# Nanobody variants against a DUF6093 family protein

The target is a DUF6093 family protein from Propionibacterium freudenreichii, possibly a single domain of it: MAAMTPEMLHKARAAFESTLTDTVTITRPTGTHLDANKTRVTDWTPVWTGAGLVQQSSWQTAVIDKAGLAKIVTTHIAKLPVSADVKPGDRITVTDSLDPANQHTWQVGADHSQGWAVLRRMQVDPV

The starting nanobody, numbered sequentially along the chain: QVQLQESGGGLVQAGGSLKLSCTASGLTSRIAIMGWFRQIARKKREFVASIWRVNGYTNYLDSVKGRFIISRDDAKNTLYLQMNSLKPEDTAVYYCAALRNGPSPDKPEEYDYWGQGTQVTVSS

This is the structural model for those sequences.
Amino acid sequence: MAAMTPEMLHKARAAFESTLTDTVTITRPTGTHLDANKTRVTDWTPVWTGAGLVQQSSWQTAVIDKAGLAKIVTTHIAKLPVSADVKPGDRITVTDSLDPANQHTWQVGADHSQGWAVLRRMQVDPV
Amino acid sequence: QVQLQESGGGLVQAGGSLKLSCTASGLTSRIAIMGWFRQIARKKREFVASIWRVNGYTNYLDSVKGRFIISRDDAKNTLYLQMNSLKPEDTAVYYCAALRNGPSPDKPEEYDYWGQGTQVTVSS
């Protein structure tokens, strides 16, 4: 198959971005401060807002908890436009969704995006 | 569709205070940022302050920091701008604006919805 042209890539990105039905905001850890109880808390600076979608992944991961017991955890993937300013360590807050189960804040982990990606795909965990 | 309506403008002496309000109605659940801009005649709209829905994070034009306070009342869908220690150079039409998507809350071209504006005049 011939390499994807810039026009083809632009059209593919537009088509996939139209499937992002939620509104999300990305916040970044930029420092810390002490709260009224002298507890150090993270400064979360918003850096981007736009369309996005957090979905349960088809993959499940087994982890060992502190008691030494294996458990299966559900993996979630945040899908974002390629233009989204997202990094591991950020948080994604879903502020409007057709699926109420997704309307909360997610901790961003690994970047699962492919090299020619039409979307950013970030592994996320519930906060 | 979102509609924005400003109020609270007027004439005030230098050193005085004024509180602007902006009531939002319509489909407001997708608004990520609300902000205030001002326009002096024949100039482009200037960013004044913004507040993010996600955590109430605020940004201010440097010349108004410490004098102006942006805030939100989510129950009333109302944005406020408390303007203290007013100076004649603060004289402008003040606009409320709302943004659904975009990375640049200080750029007026990024905002989706605008109010009609309210005049603030600061006499020397």

Nothing here comes from an assay, and every structure and effect on binding is a model's prediction.

## CDR2 and its neighboring loops

The first variant changes the binder's S to F at position 29, I to K at 33 and Y to R at 57. S29 grazes target T95 and D96, I33 grazes target T49, and Y57 rests on target T45 and P46. Predicted affinity falls sharply. No reliable pose emerges, perhaps partly because a flexible, charged arginine poorly replaces a ring lying against proline.

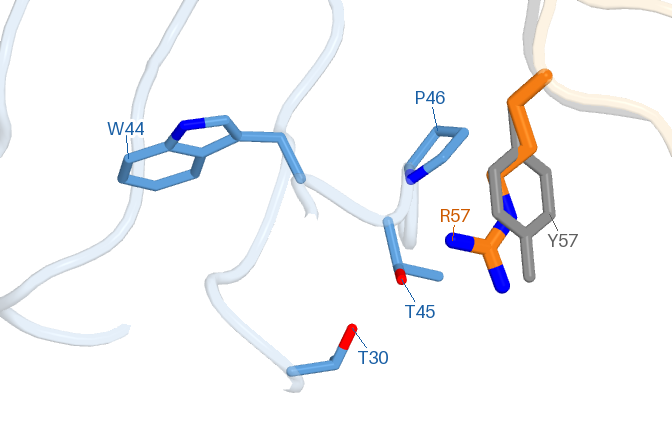
Y to R at 57 overlaid on the template's pose, with the old side chain gray, the new one orange and target T45 and P46 blue. In every panel, a dashed line is a polar contact in that particular model; a bond that most other predictions lack is treated as absent in the text.

The starting design remains the template for I to V at 33, R to L at 100 and N to E at 101. I33 and R100 brush target T49, while N101 meets target G50. The calculation disfavors this variant. V33 loses steady contact, L100 still brushes T49, and E101 covers T49 and G50. Placing a carboxylate against these uncharged residues may be costly.

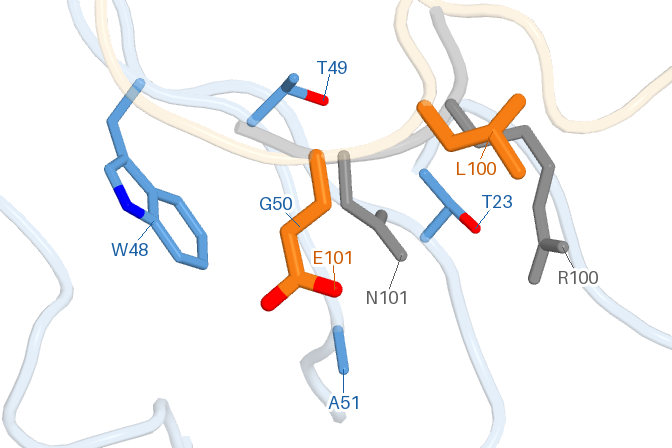
N to E at 101 and R to L at 100, near target T49 and G50.

Next come W to L at 52, N to R at 55 and Y to K at 57. W52 spans target T25, P46, W48 and T49, N55 hydrogen-bonds to the target's W44 backbone, and Y57 covers target T45 and P46. This is expected to be a much weaker binder. Its placement is uncertain, plausibly because so much aromatic packing disappears along with the asparagine.

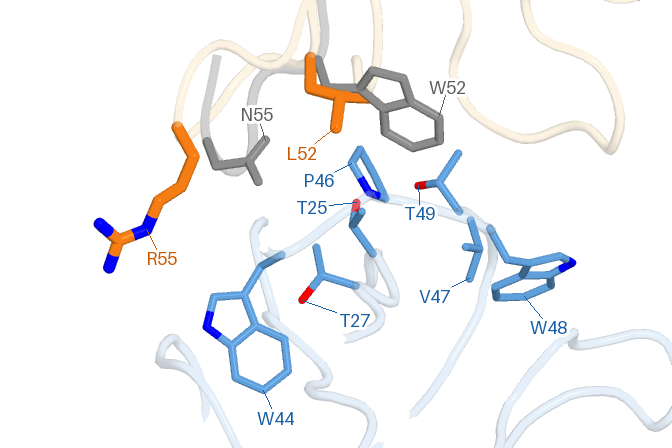
W to L at 52 and N to R at 55, overlaid on the template's pose beside target W44, P46 and W48.

Another variant combines V to I at 54, N to D at 55 and P to Y at 103. V54 sits on target T25 and T93, N55 bonds to target W44, and P103 skims target V47 and W48. Predicted binding is about unchanged, and the template stays. The pose, however, is different. I54 meets target R13, E17 and P81, D55 forms a salt bridge with target R13 and a hydrogen bond with target H10, and Y103 has no steady partner. This says little about their fit at the original site.

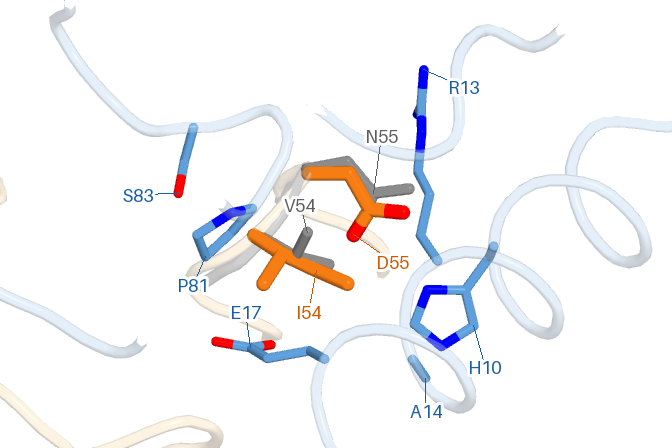
V to I at 54 and N to D at 55 near target H10, R13 and E17, with the old binder overlaid on the new pose.

## The flanking CDR1 and CDR3 contacts

R to E at 30 comes with I to F at 33 and N to S at 101. R30 forms a salt bridge with target D96, I33 brushes target T49, and N101 lies on target G50. The calculation strongly disfavors the set and finds no convincing pose. Repulsion between E30 and D96 could contribute.

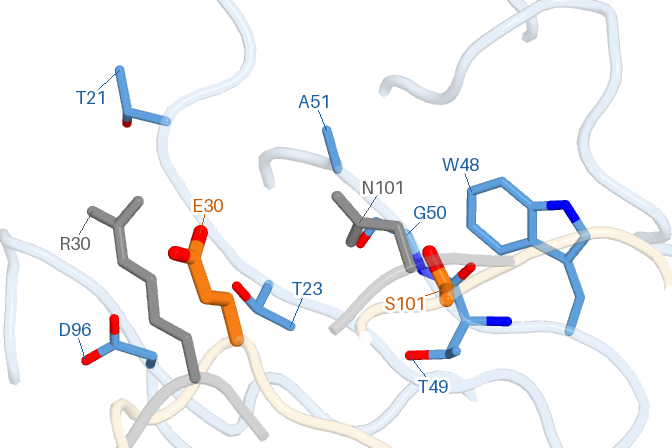
N to S at 101 and R to E at 30, overlaid on the template's pose near target G50 and D96.

Now take Y to F at 57, N to A at 101 and G to Q at 102. Y57 covers target T45 and P46, N101 meets target G50, and G102 makes a backbone-to-backbone hydrogen bond with target T49. Predicted binding is greatly reduced, with no dependable pose. Glycine may allow a close approach or backbone shape that glutamine cannot match.

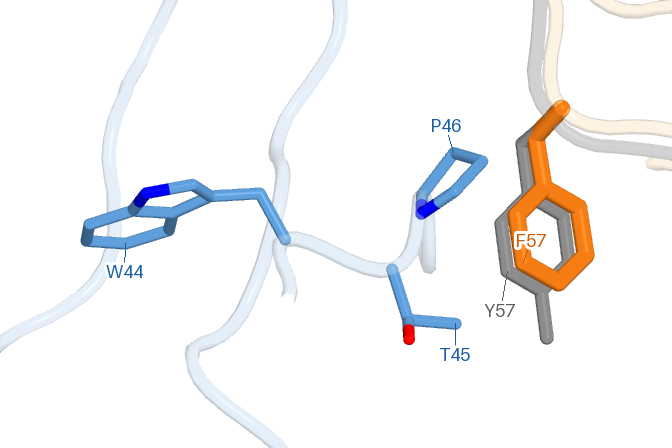
Y to F at 57 beside target W44, T45 and P46.

The next replacements are Y to E at 57, L to K at 99 and R to K at 100. Y57 lies on target T45 and P46, and the other two only graze target T49. Together they are expected to hurt badly. The model cannot place the binder confidently, possibly because charges replace both a packing ring and a hydrophobic leucine.

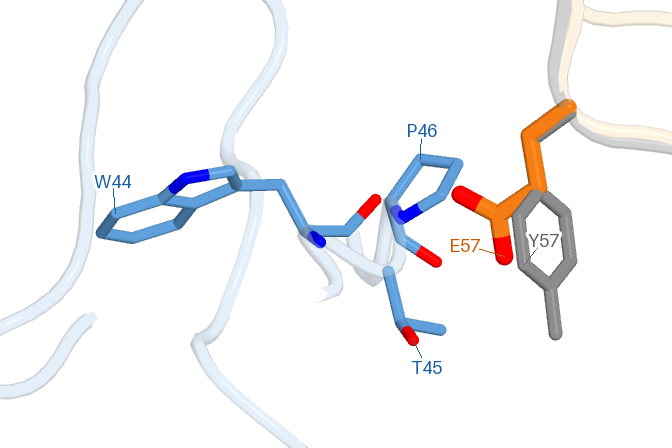
Y to E at 57, overlaid on the template's pose by target T45 and P46.

S to N at 29, R to T at 30 and R to Y at 100 alter a light touch on target T95 and D96, the salt bridge to D96, and a glancing contact with target T49. Predicted affinity drops steeply. No pose is well defined, so the loss of the bridge cannot be separated from the other changes.

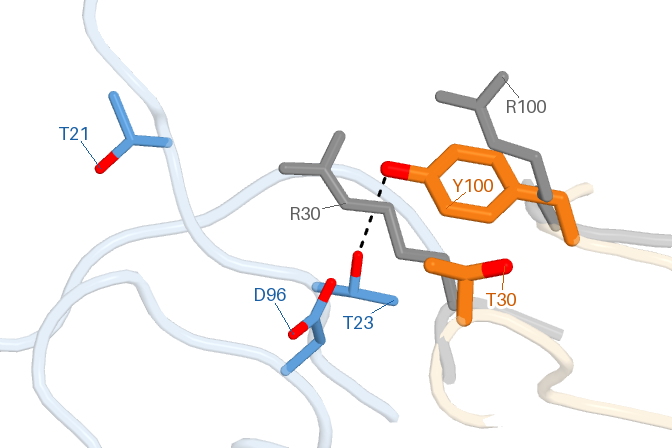
R to T at 30 and R to Y at 100, with target T21, T23 and D96.

## The threonine-rich strands

V to I at 54 and N to D at 55 return, now with R to L at 53. R53 skims target T95, V54 sits on target T25 and T93, and N55 bonds to the target's W44 backbone. A much weaker binder is expected, and neither earlier pose is confidently recovered. Aspartate lacks asparagine's side-chain hydrogen-bond donor, which may matter opposite a backbone.

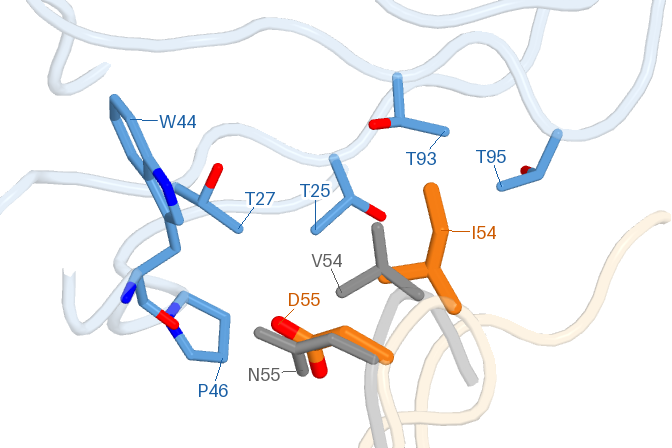
V to I at 54 and N to D at 55, overlaid on the template's pose near target T25, W44 and T93.

A to E at 32 joins V to T at 54 and Y to F at 57. A32 lies against target T49, V54 against target T25 and T93, and Y57 against target T45 and P46. The calculation heavily disfavors this variant, leaving its pose unresolved. Glutamate may be too large for the space alanine occupies.

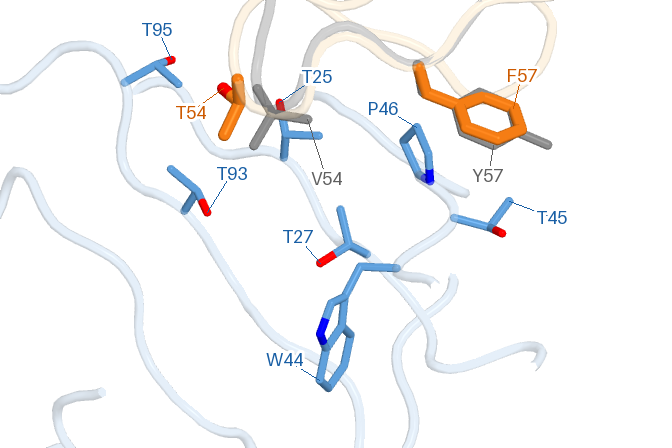
V to T at 54 and Y to F at 57, overlaid on the template's pose near target T25, P46 and T93.

Within CDR3, the replacements are L to M at 99, R to L at 100 and N to Q at 101. L99 and R100 brush target T49, and N101 meets target G50. Predicted binding is reduced. M99 loses steady contact and L100 grazes target T23 and T49, while Q101 covers T49 and G50 and hydrogen-bonds to the target's A51 backbone. These contacts do not explain the decline.

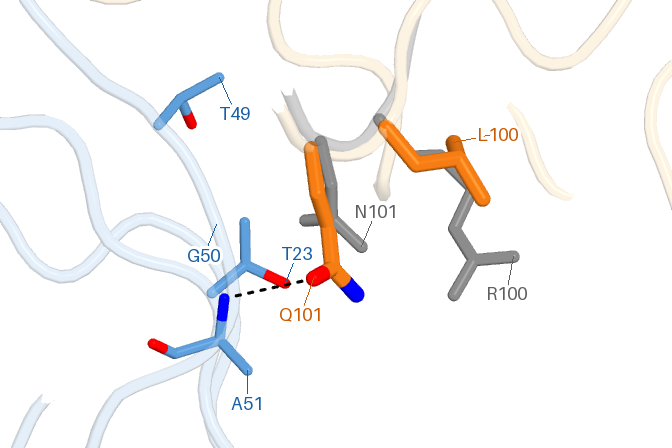
N to Q at 101 and R to L at 100, near target T23, T49, G50 and A51.

Then come A to S at 32, W to A at 52 and P to I at 103. A32 touches target T49, W52 spans target T25, P46, W48 and T49, and P103 skims target V47 and W48. Predicted affinity falls a long way, and no clear pose remains. Removing the broad indole ring is the likeliest cause.

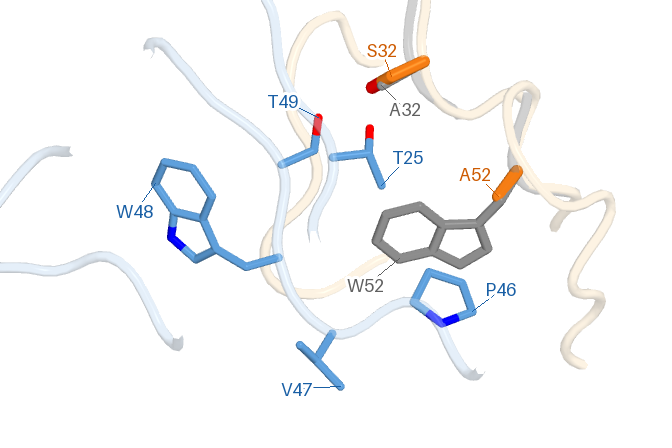
W to A at 52 and A to S at 32, overlaid on the template's pose by target P46, W48 and T49.

R to K at 30, N to Y at 55 and L to V at 99 replace the partners of target D96, W44 and, marginally, T49. The set is expected to hurt. The pose shifts, with K30 and V99 lacking steady contacts and Y55 lying on target P46. Binder R53 now bridges to D96, I33 settles on T49 and W52 reaches target V47, but V54 leaves target T93 and Y57 leaves target T45. The gains apparently do not repay the losses.

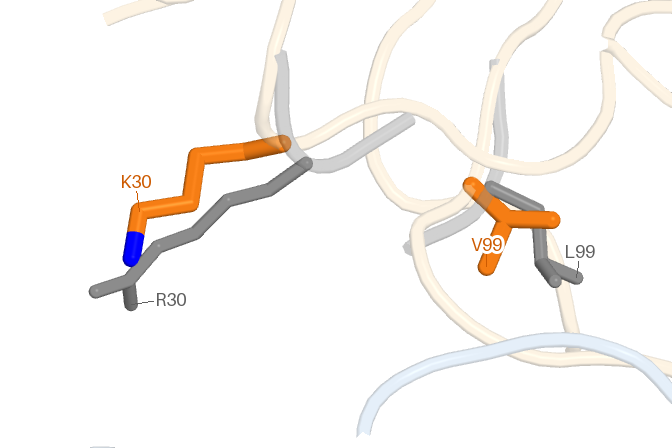
R to K at 30 and L to V at 99, with the old binder overlaid on the new pose and no target residue close enough to draw.

## Around target W48, T49 and G50

The following variant carries W to V at 52, R to S at 53 and N to L at 101. W52 spreads across target T25, P46, W48 and T49, R53 grazes target T95, and N101 meets target G50. Predicted binding is far weaker, without a trustworthy pose. Valine, like leucine and alanine, probably cannot cover tryptophan's footprint.

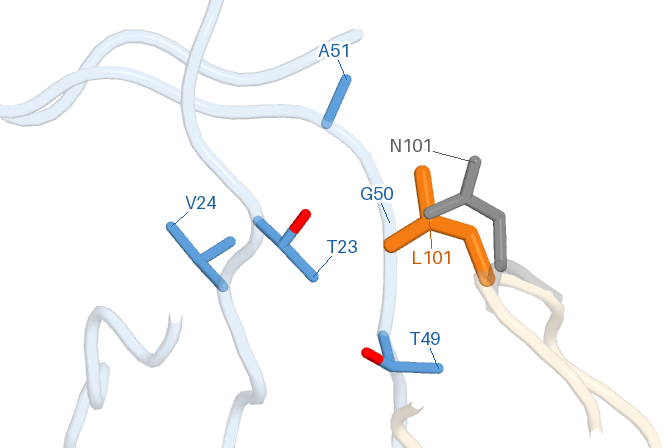
N to L at 101, overlaid on the template's pose near target T49, G50 and A51.

Still on the starting design, A to G at 32 accompanies I to V at 33 and N to Q at 101. A32 presses on target T49, I33 brushes it, and N101 meets target G50. Predicted affinity rises sharply, and this becomes the template. G32 and V33 only graze T49, while Q101 lies on target W48 and G50 and bonds to the target's A51 backbone. Binder S29 settles on target D96 and W52 reaches target V47, although R30 loses its salt bridge. V33 and Q101 each appeared in disfavored variants, so G32 or the combination may be what lets the loops seat better.

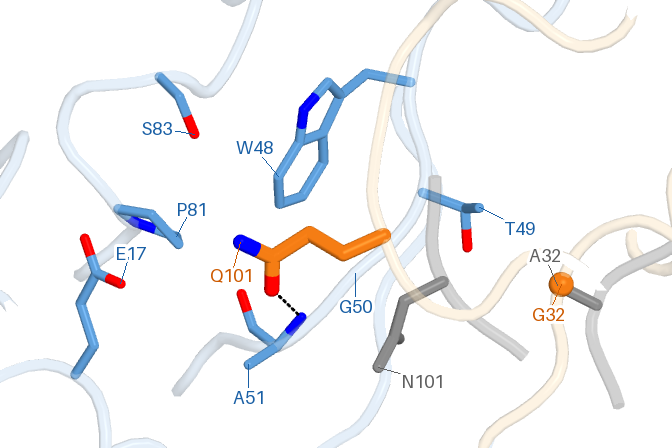
N to Q at 101 and A to G at 32, near target W48, T49, G50 and A51.

On this template come G to L at 32, G to H at 102 and P to F at 103. G32 grazes target T49, G102 bonds to its backbone, and P103 rests on target W48. The calculation strongly disfavors them and yields no secure pose. Bulky side chains probably obstruct the close approach to this strand.

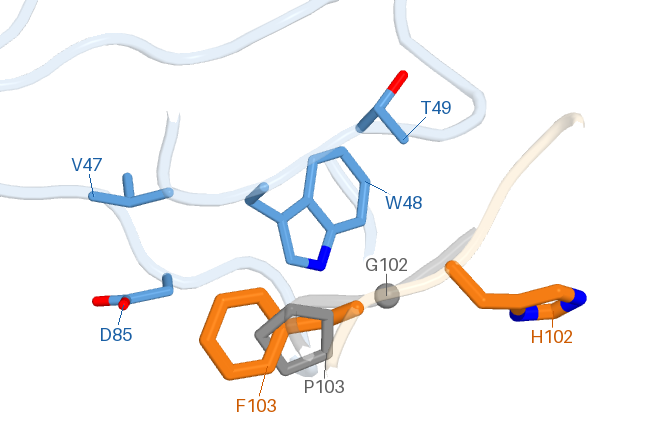
G to H at 102 and P to F at 103, beside target V47, W48 and T49.

Next are T to I at 28, L to M at 99 and R to V at 100. T28 has no steady target contact, L99 brushes target T49, and R100 brushes T49 and G50. Predicted binding is improved, and all three are carried forward. Their own contacts are unchanged, but binder R53 gains a hydrogen bond to the target's T95 backbone. The effect may be indirect, through loop shape, and no single replacement can be credited.

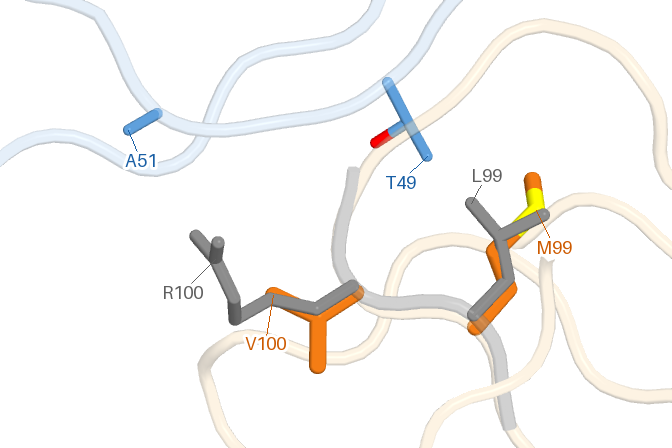
R to V at 100 and L to M at 99, near target T49 and A51.

The updated template receives V to A at 54, Y to L at 57 and P to L at 103. V54 sits on target T25 and T93, Y57 on target T45 and P46, and P103 on target W48. A far weaker binder is expected. A54 and L103 keep those partners, but L57 retains only P46. Binder N55 loses its bond to target W44 and W52 leaves target V47, while R30 gains target T21 and a bond to the target's D22 backbone. Smaller side chains plausibly loosen CDR2's hold.

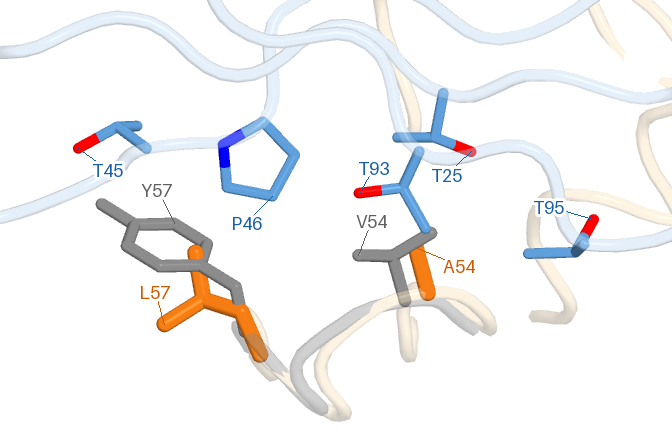
V to A at 54 and Y to L at 57, by target T25, T45, P46 and T93.

## What the target wants

The best design carries I28, G32, V33, M99, V100 and Q101. It has a confidently modelled interface and much higher predicted affinity than the start: QVQLQESGGGLVQAGGSLKLSCTASGLISRIGVMGWFRQIARKKREFVASIWRVNGYTNYLDSVKGRFIISRDDAKNTLYLQMNSLKPEDTAVYYCAAMVQGPSPDKPEEYDYWGQGTQVTVSS

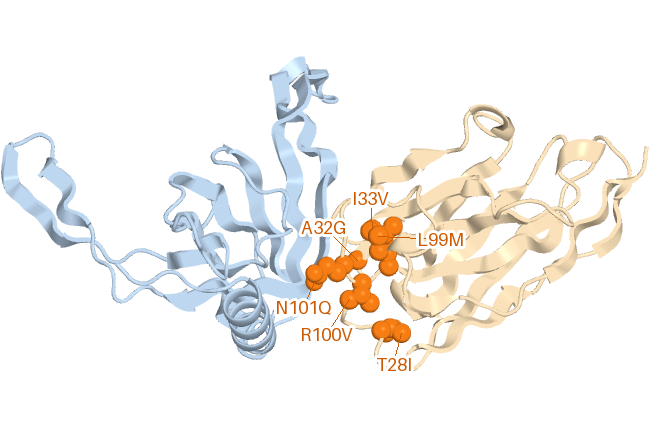
The whole final complex, with the target pale blue, the binder pale orange and side chains that differ from the start as orange spheres.

The predictions favor broad packing on the target's threonine-rich strands, secured by hydrogen bonds to its backbone. In CDR2, that means tryptophan at 52 across target T25 and P46 through T49, valine at 54 on T25 and T93, and tyrosine at 57 on T45 and P46. Binder R53 and N55 supply polar side chains for the target's T95 and W44 backbones.

In CDR3, they favor glutamine at 101 reaching the target's A51 backbone, glycine at 102 against target T49, and proline at 103 on target W48. CDR1 does best with glycine at 32 and a small serine at 29 against target D96, and the R30 salt bridge appears dispensable.

The calculations argue against shrinking 52, adding bulk at 32 or 102, and replacing tyrosine at 57, especially with a charged residue. Because replacements always came in groups, each of these preferences is an inference.